Mutating a minibinder against a Rieske domain

The target is a Rieske 2Fe-2S domain-containing protein from Acidobacteriota.

Target sequence: MVRVTTLTSLPPGTMIPATIDGKDLVICNDQGTVHAFDGLCPHRNGPLWQGNFVDGRIVCPWHAWEFRCDKGCLDYNSDITLTRYPVVIQGDDVFVDA

Starting binder sequence: QSLYKILFRNLSKEEAYELAVEIYNKLSGGLPSKLSPEGRLSVVYRALKPRGILKKLQEFQDEAEKKGKEPSAEEYLEFLSKKIDEFHKKYQ

This is the structural model for those sequences.
């Protein structure tokens, strides 16, 4: 597991990039729950870390595909999912197993 | 500072929100959206800024102002739709 950030640096409603072993990820805090996903949009490999986290959705900047952070899937088609990585919180530290 | 003022300096909030629906639909290809009006504007802003389109939008508004004119919602949509079409061709 790799320490990617702190909870202090990832307040609710925010998203940050992370890189683990050459993989680009997005780390988001959805109402106090931290999620980690692969950073490439399944549509055309758009960079989700350059998009928005807004209204509980990760939104790709290329074609505005909206992914529910809580479910890790496209808003209107739950069969289209983001790769989720395990997250562990220890004190203020956020760890991700990617 | 409200994103609608940053993007569309001469539009009211209501006009900007209506325009944002059209621009967002162009960006998404018409897919359903669960975002608030503010969320849509935020996505539009983040899509335009790193591609230099926000700078070109500001220049578009500056040129209109020099001529004593203000762009209409339709003129904004036409301008941005062309830029989004060019952008999408690059990332097919």
């Amino acid at each position: 597991m790799v320490r990617v950030t702190t909870l202090t640096s990832l307040p609710p409603g925010t998203m940050i990039p992370a890189t683990i072993d050459g993989k680009d990820l997005v780390i988001c805090n959805d109402q106090g729950t931290v999620h980690a996903f692969d950073g490439l949009c399944p549509h055309r490999n758009g960079p989700l870390w350059q998009g928005n986290f807004v209204d509980g959705r990760i939104v790709c900047p290329w074609h505005a595909w909206e992914f529910r952070c809580d479910k890790g899937c496209l808003d209107y088609n739950s069969d289209i999912t983001l790769t989720r990585y395990p997250v562990v919180i220890q004190g203020d530290d956020v760890f991700v197993d990617a | 500072q409200s994103l609608y003022k940053i993007l569309f300096r001469n539009l009211s909030k209501e006009e900007a929100y209506e325009l944002a629906v059209e621009i967002y639909n162009k960006l998404s290809g018409g897919l359903p959206s669960k975002l608030s009006p503010e969320g849509r504007l935020s996505v539009v802003y983040r899509a335009l800024k790193p591609r230099g389109i926000l700078k070109k939008l500001q220049e578009f508004q500056d040129e209109a102002e020099k001529k004593g004119k203000e762009p209409s919602a339709e003129e904004y949509l036409e301008f941005l739709s062309k830029k989004i079409d060019e952008f999408h061709k690059k990332y097919q």

Nothing here has been tested experimentally: all structures and effects on binding are model predictions.

Problem. The starting binder is the first incumbent. How does it fare with S33I, in the loop after helix 2, and H88K, in helix 5?

Solution. Predicted binding is greatly reduced. Binder Ser33 hydrogen-bonds to target Glu66, which an isoleucine side chain cannot do, and binder His88 bonds to the backbone of target Trp62 while resting against His63. The candidate cannot be placed reliably on the target, so its contacts are unknown. The incumbent stays.

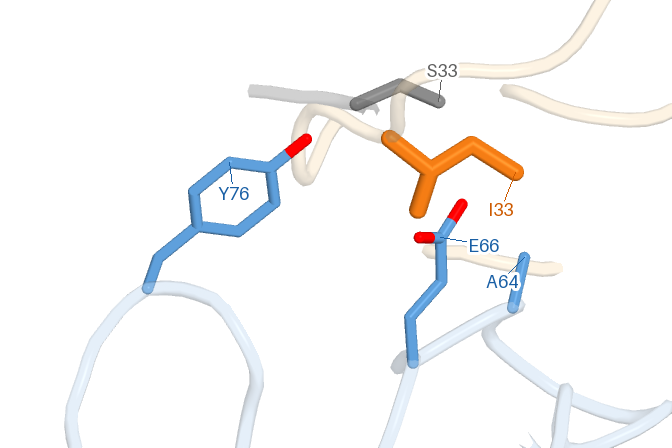
S33I beside target Ala64, Glu66 and Tyr76, with the old side chain gray, the new one orange and target residues blue. Dashes in these pictures mark polar contacts in a single prediction; the text goes by what most predictions agree on, which may be fewer bonds.

Problem. What is the effect of R46K, in helix 3, together with H88Q?

Solution. The pair is predicted to be beneficial. Like the arginine, binder Lys46 bonds to the backbone of target Gly51 and lies against Gly51 and Asn52. Binder Gln88 preserves the histidine's contacts with target Trp62 and His63, plausibly because its amide can donate a similar hydrogen bond. Binder Leu35 and Phe87 actually lose packing, so the contacts do not explain the gain. Both mutations enter the incumbent.

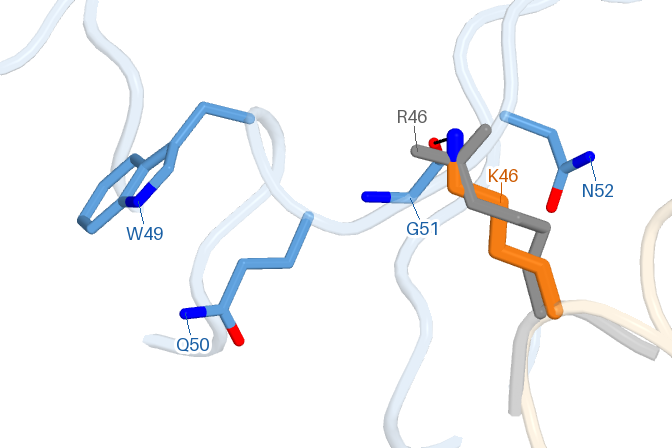
R46K with target Trp49, Gln50, Gly51 and Asn52.

Problem. How does a candidate with S33R, R51Q in helix 3 and Y91A in helix 5 compare?

Solution. The predicted effect is strongly negative. No dependable binding pose emerges. Alanine removes the ring that binder Tyr91 sets against target Trp62, and a long arginine replaces the serine bonded to target Glu66. Binder Arg51 only grazes the target. The cause cannot be isolated, and the incumbent stands.

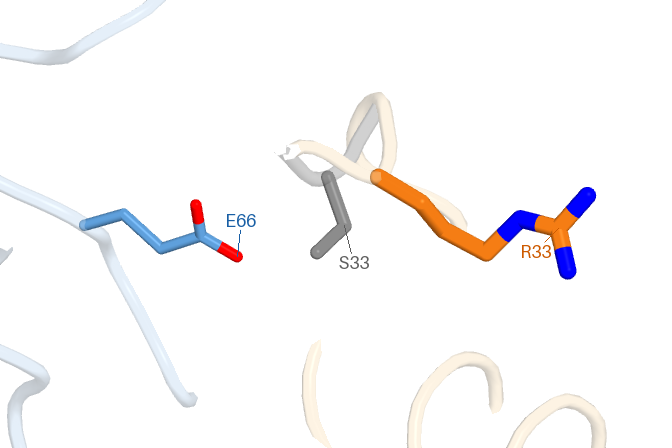
S33R beside target Glu66.

Problem. Y24E, in helix 2, is paired with Y91W. What happens?

Solution. This candidate is expected to reduce affinity and is discarded. Binder Tyr24 lies against target Ala64 and hydrogen-bonds to both its backbone and Glu66. Glutamate gives up those contacts and brings a negative charge close to Glu66, which probably repels it. Binder Trp91 leaves target Trp62 and merely brushes Arg44.

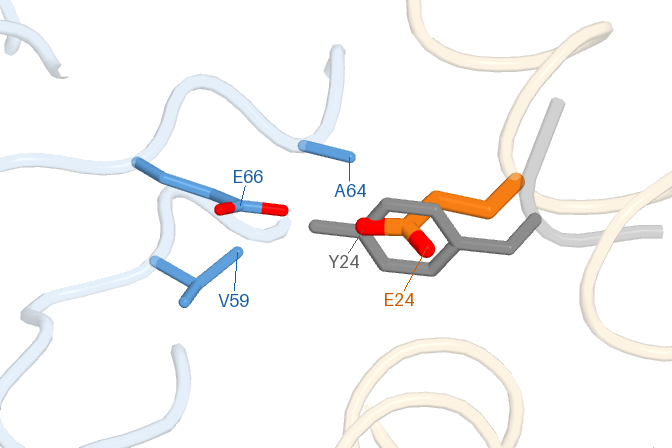
Y24E with target Val59, Ala64 and Glu66.

Problem. What follows from Y24G with the loop mutation P32R?

Solution. Predicted binding is reduced, so neither is kept. Binder Gly24 has no side chain to reach target Ala64 or Glu66. Binder Arg32 rests on target Tyr76 as the proline does, but binder Gln88 loses its bond to target Trp62, whose backbone binder Arg51 now engages.

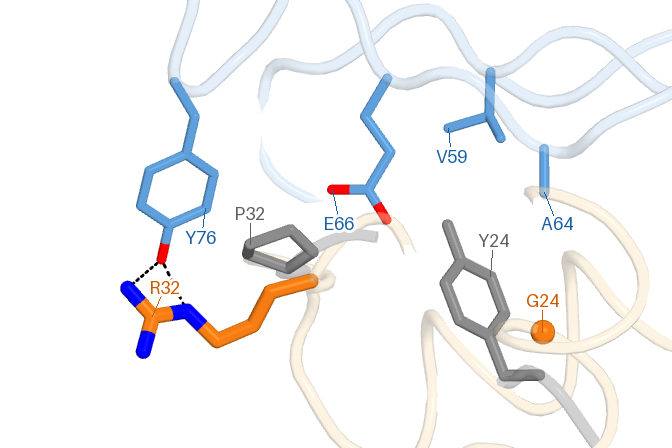
Y24G and P32R with target Val59, Ala64, Glu66 and Tyr76.

Problem. How does the binder respond to Y24F with S42K and R51W, both in helix 3?

Solution. A large loss of affinity is predicted. Binder Phe24 still covers target Ala64 but lacks the hydroxyl for hydrogen bonding. Binder Ser42 bonds to target Asn52 through both backbone and side chain, whereas lysine hardly reaches it. Binder Trp51 finds no lasting partner, and binder Lys34 slips off target Arg57, Asp75 and Tyr76. The incumbent remains.

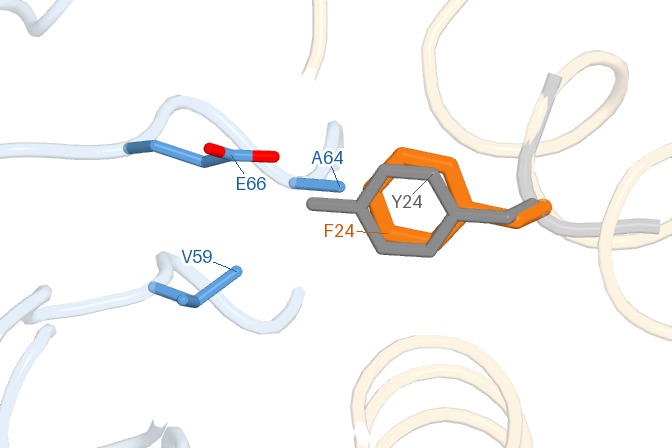
Y24F with target Val59, Ala64 and Glu66.

Problem. What do Y24H, V43Y in helix 3 and Y91F do together?

Solution. They are predicted to be highly deleterious and are dropped. The model finds no trustworthy placement for the binder. Binder Val43 fits against target Asn52 and Val59, where tyrosine may be too bulky, and histidine may be too short to reproduce the bonds of binder Tyr24. These remain guesses.

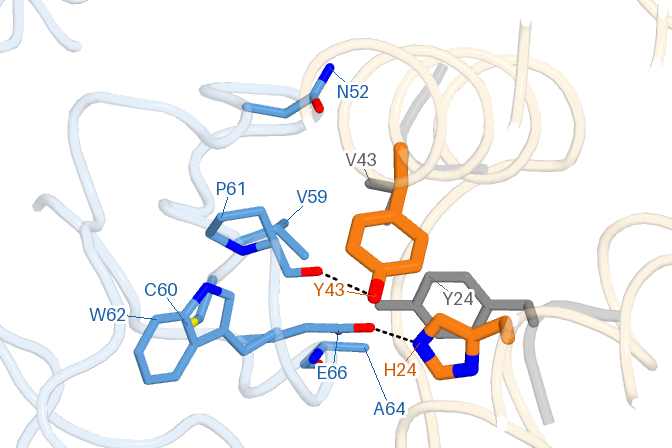
V43Y and Y24H with target Asn52, Val59, Cys60, Pro61, Trp62, Ala64 and Glu66.

Problem. How does P32R fare alongside R51K?

Solution. The predicted effect is negative, and the incumbent holds. The mutated sites change little: binder Arg32 stays on target Tyr76, and binder Lys51 skims target Trp62. Elsewhere, binder Lys34 leaves target Arg57, and binder Ser42 loses its backbone bond to target Asn52. Proline restricts the backbone, so replacing it may loosen the loop.

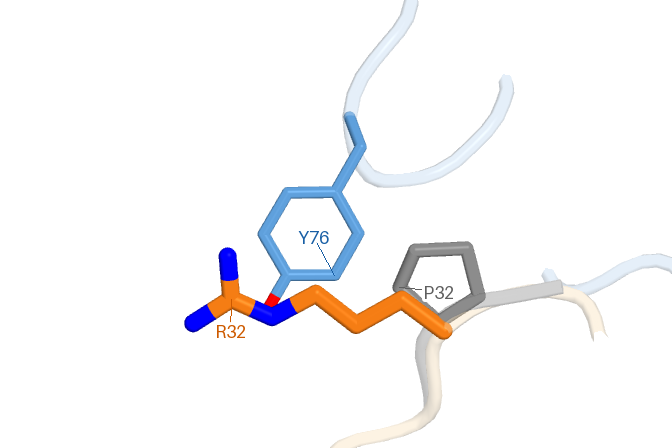
P32R beside target Tyr76.

Problem. What results from P32K, R51H and, at the binder's C-terminus, Q92F?

Solution. The combination is expected to reduce affinity. Binder Lys32 keeps the packing on target Tyr76 and adds a backbone hydrogen bond to it. Binder Phe92 retains the backbone bond to target Arg44 and gains packing on Trp62, while binder His51 has no stable contact. These contacts do not account for the decline, though losing the proline's rigidity might. The candidate is set aside.

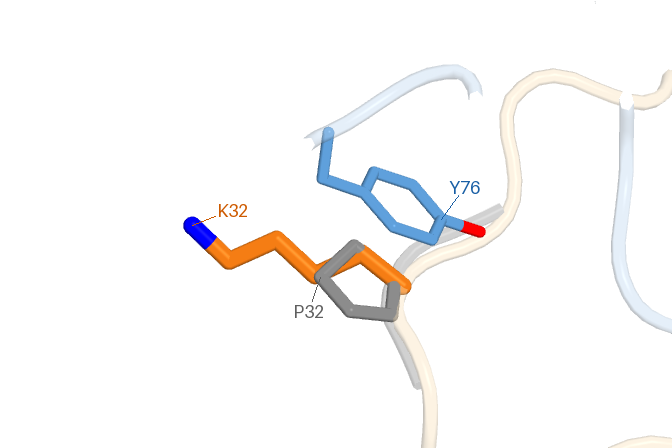
P32K beside target Tyr76.

Problem. Two helix 2 mutations, Y24W and L27I, accompany R51E. What is the outcome?

Solution. Predicted binding falls sharply, and none is retained. Binder Trp24 spreads over target Val59, Ala64 and Glu66 but makes neither of the tyrosine's hydrogen bonds. Binder Leu27 sits against target Ala64, whereas isoleucine only grazes that area, perhaps because branching near the backbone fits poorly. Binder Glu51 holds no contact.

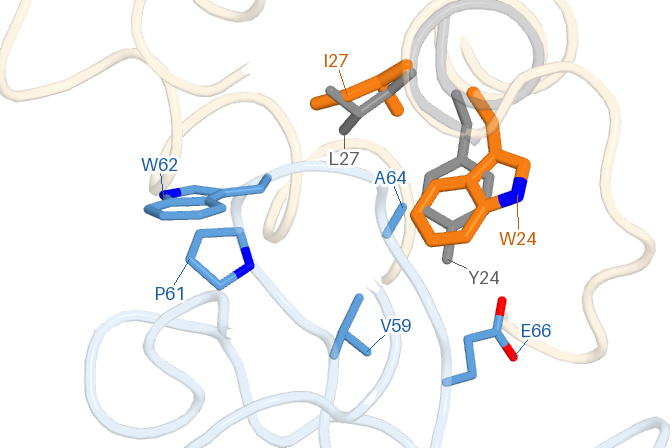
Y24W and L27I with target Val59, Pro61, Trp62, Ala64 and Glu66.

Problem. What about the loop mutation S36N with Y91W?

Solution. This pair is predicted to be strongly deleterious. Binder Asn36 preserves the serine's backbone and side-chain bonds to target Asp55, but binder Trp91 loses steady contact with the target. Binder Leu35, Ser42 and Lys46 also shed contacts. Tryptophan at 91 has now missed target Trp62 twice, suggesting that the larger ring fits badly. The incumbent is unchanged.

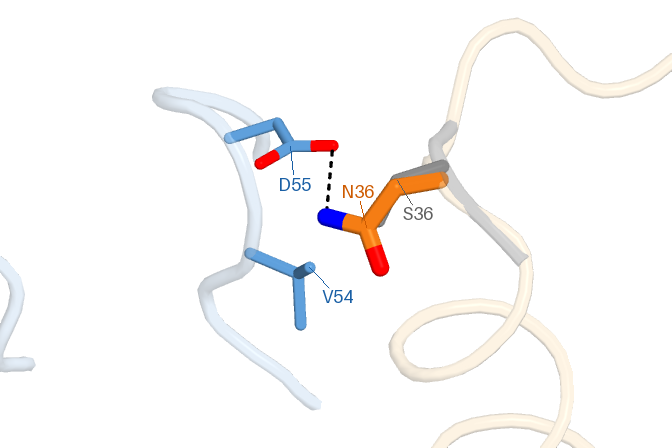
S36N with target Val54 and Asp55.

Problem. How do G39A and V43W, a turn apart in helix 3, affect the binder?

Solution. They are expected to reduce affinity greatly. Binder Ala39, like the glycine, makes only glancing contact with target Val54. Binder Trp43 keeps the valine's partners, reaches target Cys60, Pro61 and Ala64, and bonds to the Cys60 backbone. However, binder Lys34 loses its packing on target Arg57 and Asp75 and its backbone bond to Glu66, ending up with its charge near the positive Arg57. The added bulk may displace the loop. Both mutations are rejected.

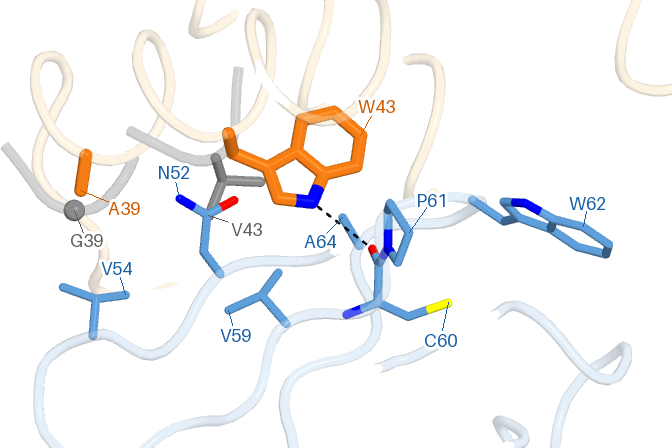
V43W and G39A with target Asn52, Val54, Val59, Cys60, Pro61, Trp62 and Ala64.

Problem. What happens when Y24F is combined with S42N?

Solution. Predicted binding is reduced. Binder Phe24 again rests on target Ala64 without hydrogen bonds, and binder Asn42 keeps only the backbone bond to target Asn52. Each mutation removes a bonding hydroxyl, so either could be responsible. The incumbent stays.

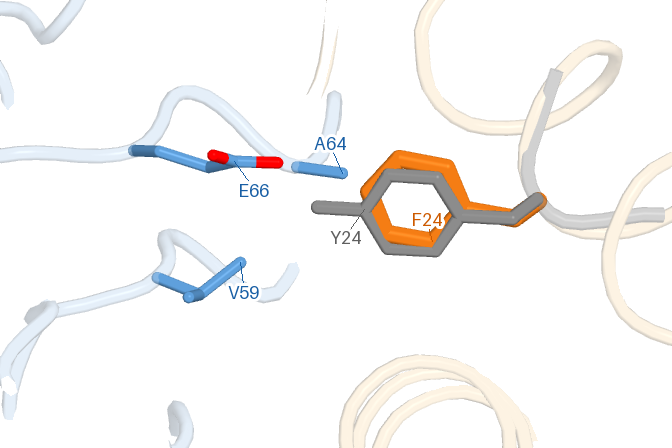
Y24F with target Val59, Ala64 and Glu66.

Problem. How does a candidate carrying P32I, R51Q and Q92F fare?

Solution. The predicted effect is large and negative. Binder Ile32 only brushes target Tyr76, and binder Gln51 scarcely meets target Pro61. Binder Phe92 trades the backbone bond to target Arg44 for packing on His63. Binder Lys34 also leaves target Arg57, which would fit a loop less well held without proline. Nothing is carried forward.

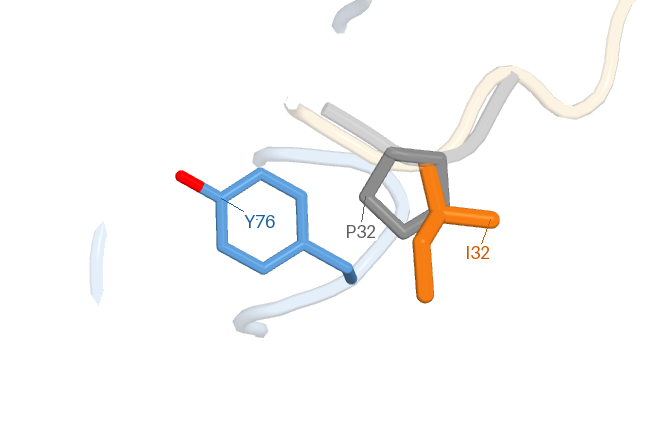
P32I beside target Tyr76.

Problem. What is the effect of L27V with L31E, in the loop just after helix 2?

Solution. Affinity is expected to drop steeply. The shorter binder Val27 makes only faint contact with target Ala64. Binder Leu31 lies on target Trp65, but glutamate, whose charge is a poor match for an aromatic surface, loses that contact. Binder Gln88 also detaches from target Trp62 and His63. The incumbent remains.

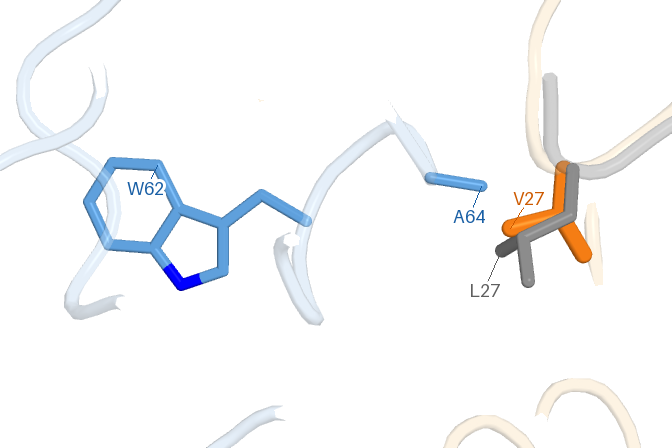
L27V with target Trp62 and Ala64.

Problem. What is the effect of L27M with L31R?

Solution. Predicted binding is improved. Binder Met27, flexible and unbranched, maintains the packing on target Ala64 that isoleucine and valine largely lost. Binder Arg31 keeps the contact with target Trp65 and adds a hydrogen bond to the His63 backbone. Its long chain and donor tip plausibly suit both roles, though neither mutation is tested alone. This candidate becomes the incumbent.

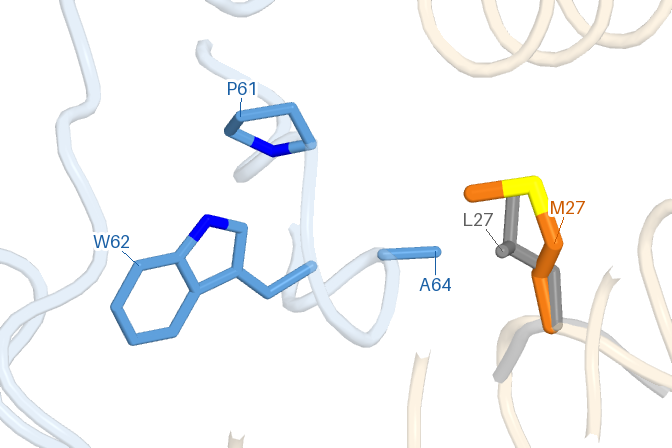
L27M with target Pro61, Trp62 and Ala64.

Problem. How does the binder fare with K5E in helix 1, and P50Q and R51Q in helix 3?

Solution. The set is expected to enhance affinity. Binder Pro50 has no steady target contact, but binder Gln50 hydrogen-bonds to target Gln50 and Trp62 and lies against target Gln50 and Pro61. Binder Gln51 bonds to the Pro61 backbone. Binder Ala47 and Phe87 gain packing on target Pro61 and Trp62, respectively, while binder position 5 stays out of contact. Removing proline may let helix 3 settle closer. R51Q also appears in two losing candidates, so any value it has probably depends on context. All three mutations are kept.

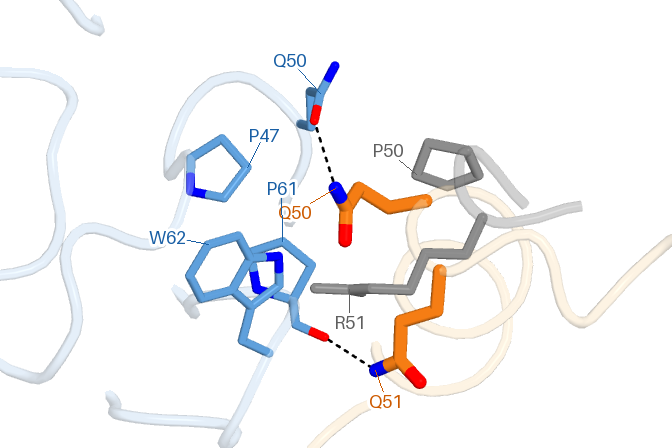
P50Q and R51Q with target Pro47, Gln50, Pro61 and Trp62, the old binder superimposed on the new pose.

This incumbent is the best design overall, with a confidently modelled interface and predicted binding greatly improved over the start. It carries K5E, L27M, L31R, R46K, P50Q, R51Q and H88Q.

Final binder sequence: QSLYEILFRNLSKEEAYELAVEIYNKMSGGRPSKLSPEGRLSVVYKALKQQGILKKLQEFQDEAEKKGKEPSAEEYLEFLSKKIDEFQKKYQ

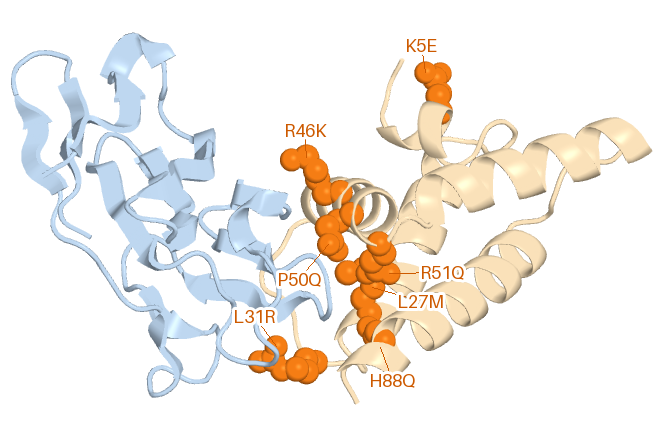
The final complex, with the target pale blue, the binder pale orange and side chains that differ from the start as orange spheres.

For this target, the predictions favor binder Tyr24, whose ring covers target Ala64 and whose hydroxyl offers hydrogen bonds there and at Glu66, with methionine or leucine at 27. In the binder loop, they favor Pro32 against target Tyr76, Ser33 and the Lys34 backbone bonded to Glu66, Leu35 across Val54 and Val59, and Ser36 bonded to Asp55. Arginine is accepted at binder position 31, although its contacts are not evident in the final model.

In binder helix 3, the preference is for compact Ser42 and Val43 at target Asn52, Lys46 donating to the Gly51 backbone, and glutamines at 50 and 51 around target Pro61 and Trp62. Binder Phe87, Gln88 and Tyr91 supply two rings and a hydrogen-bond donor for that same tryptophan.

Since mutations always come in groups, the warnings are inferences. The predictions disfavor replacing binder Tyr24, Pro32, Ser33 or Tyr91, and placing glutamate at 24 or 31, isoleucine or valine at 27, or a large aromatic at 43.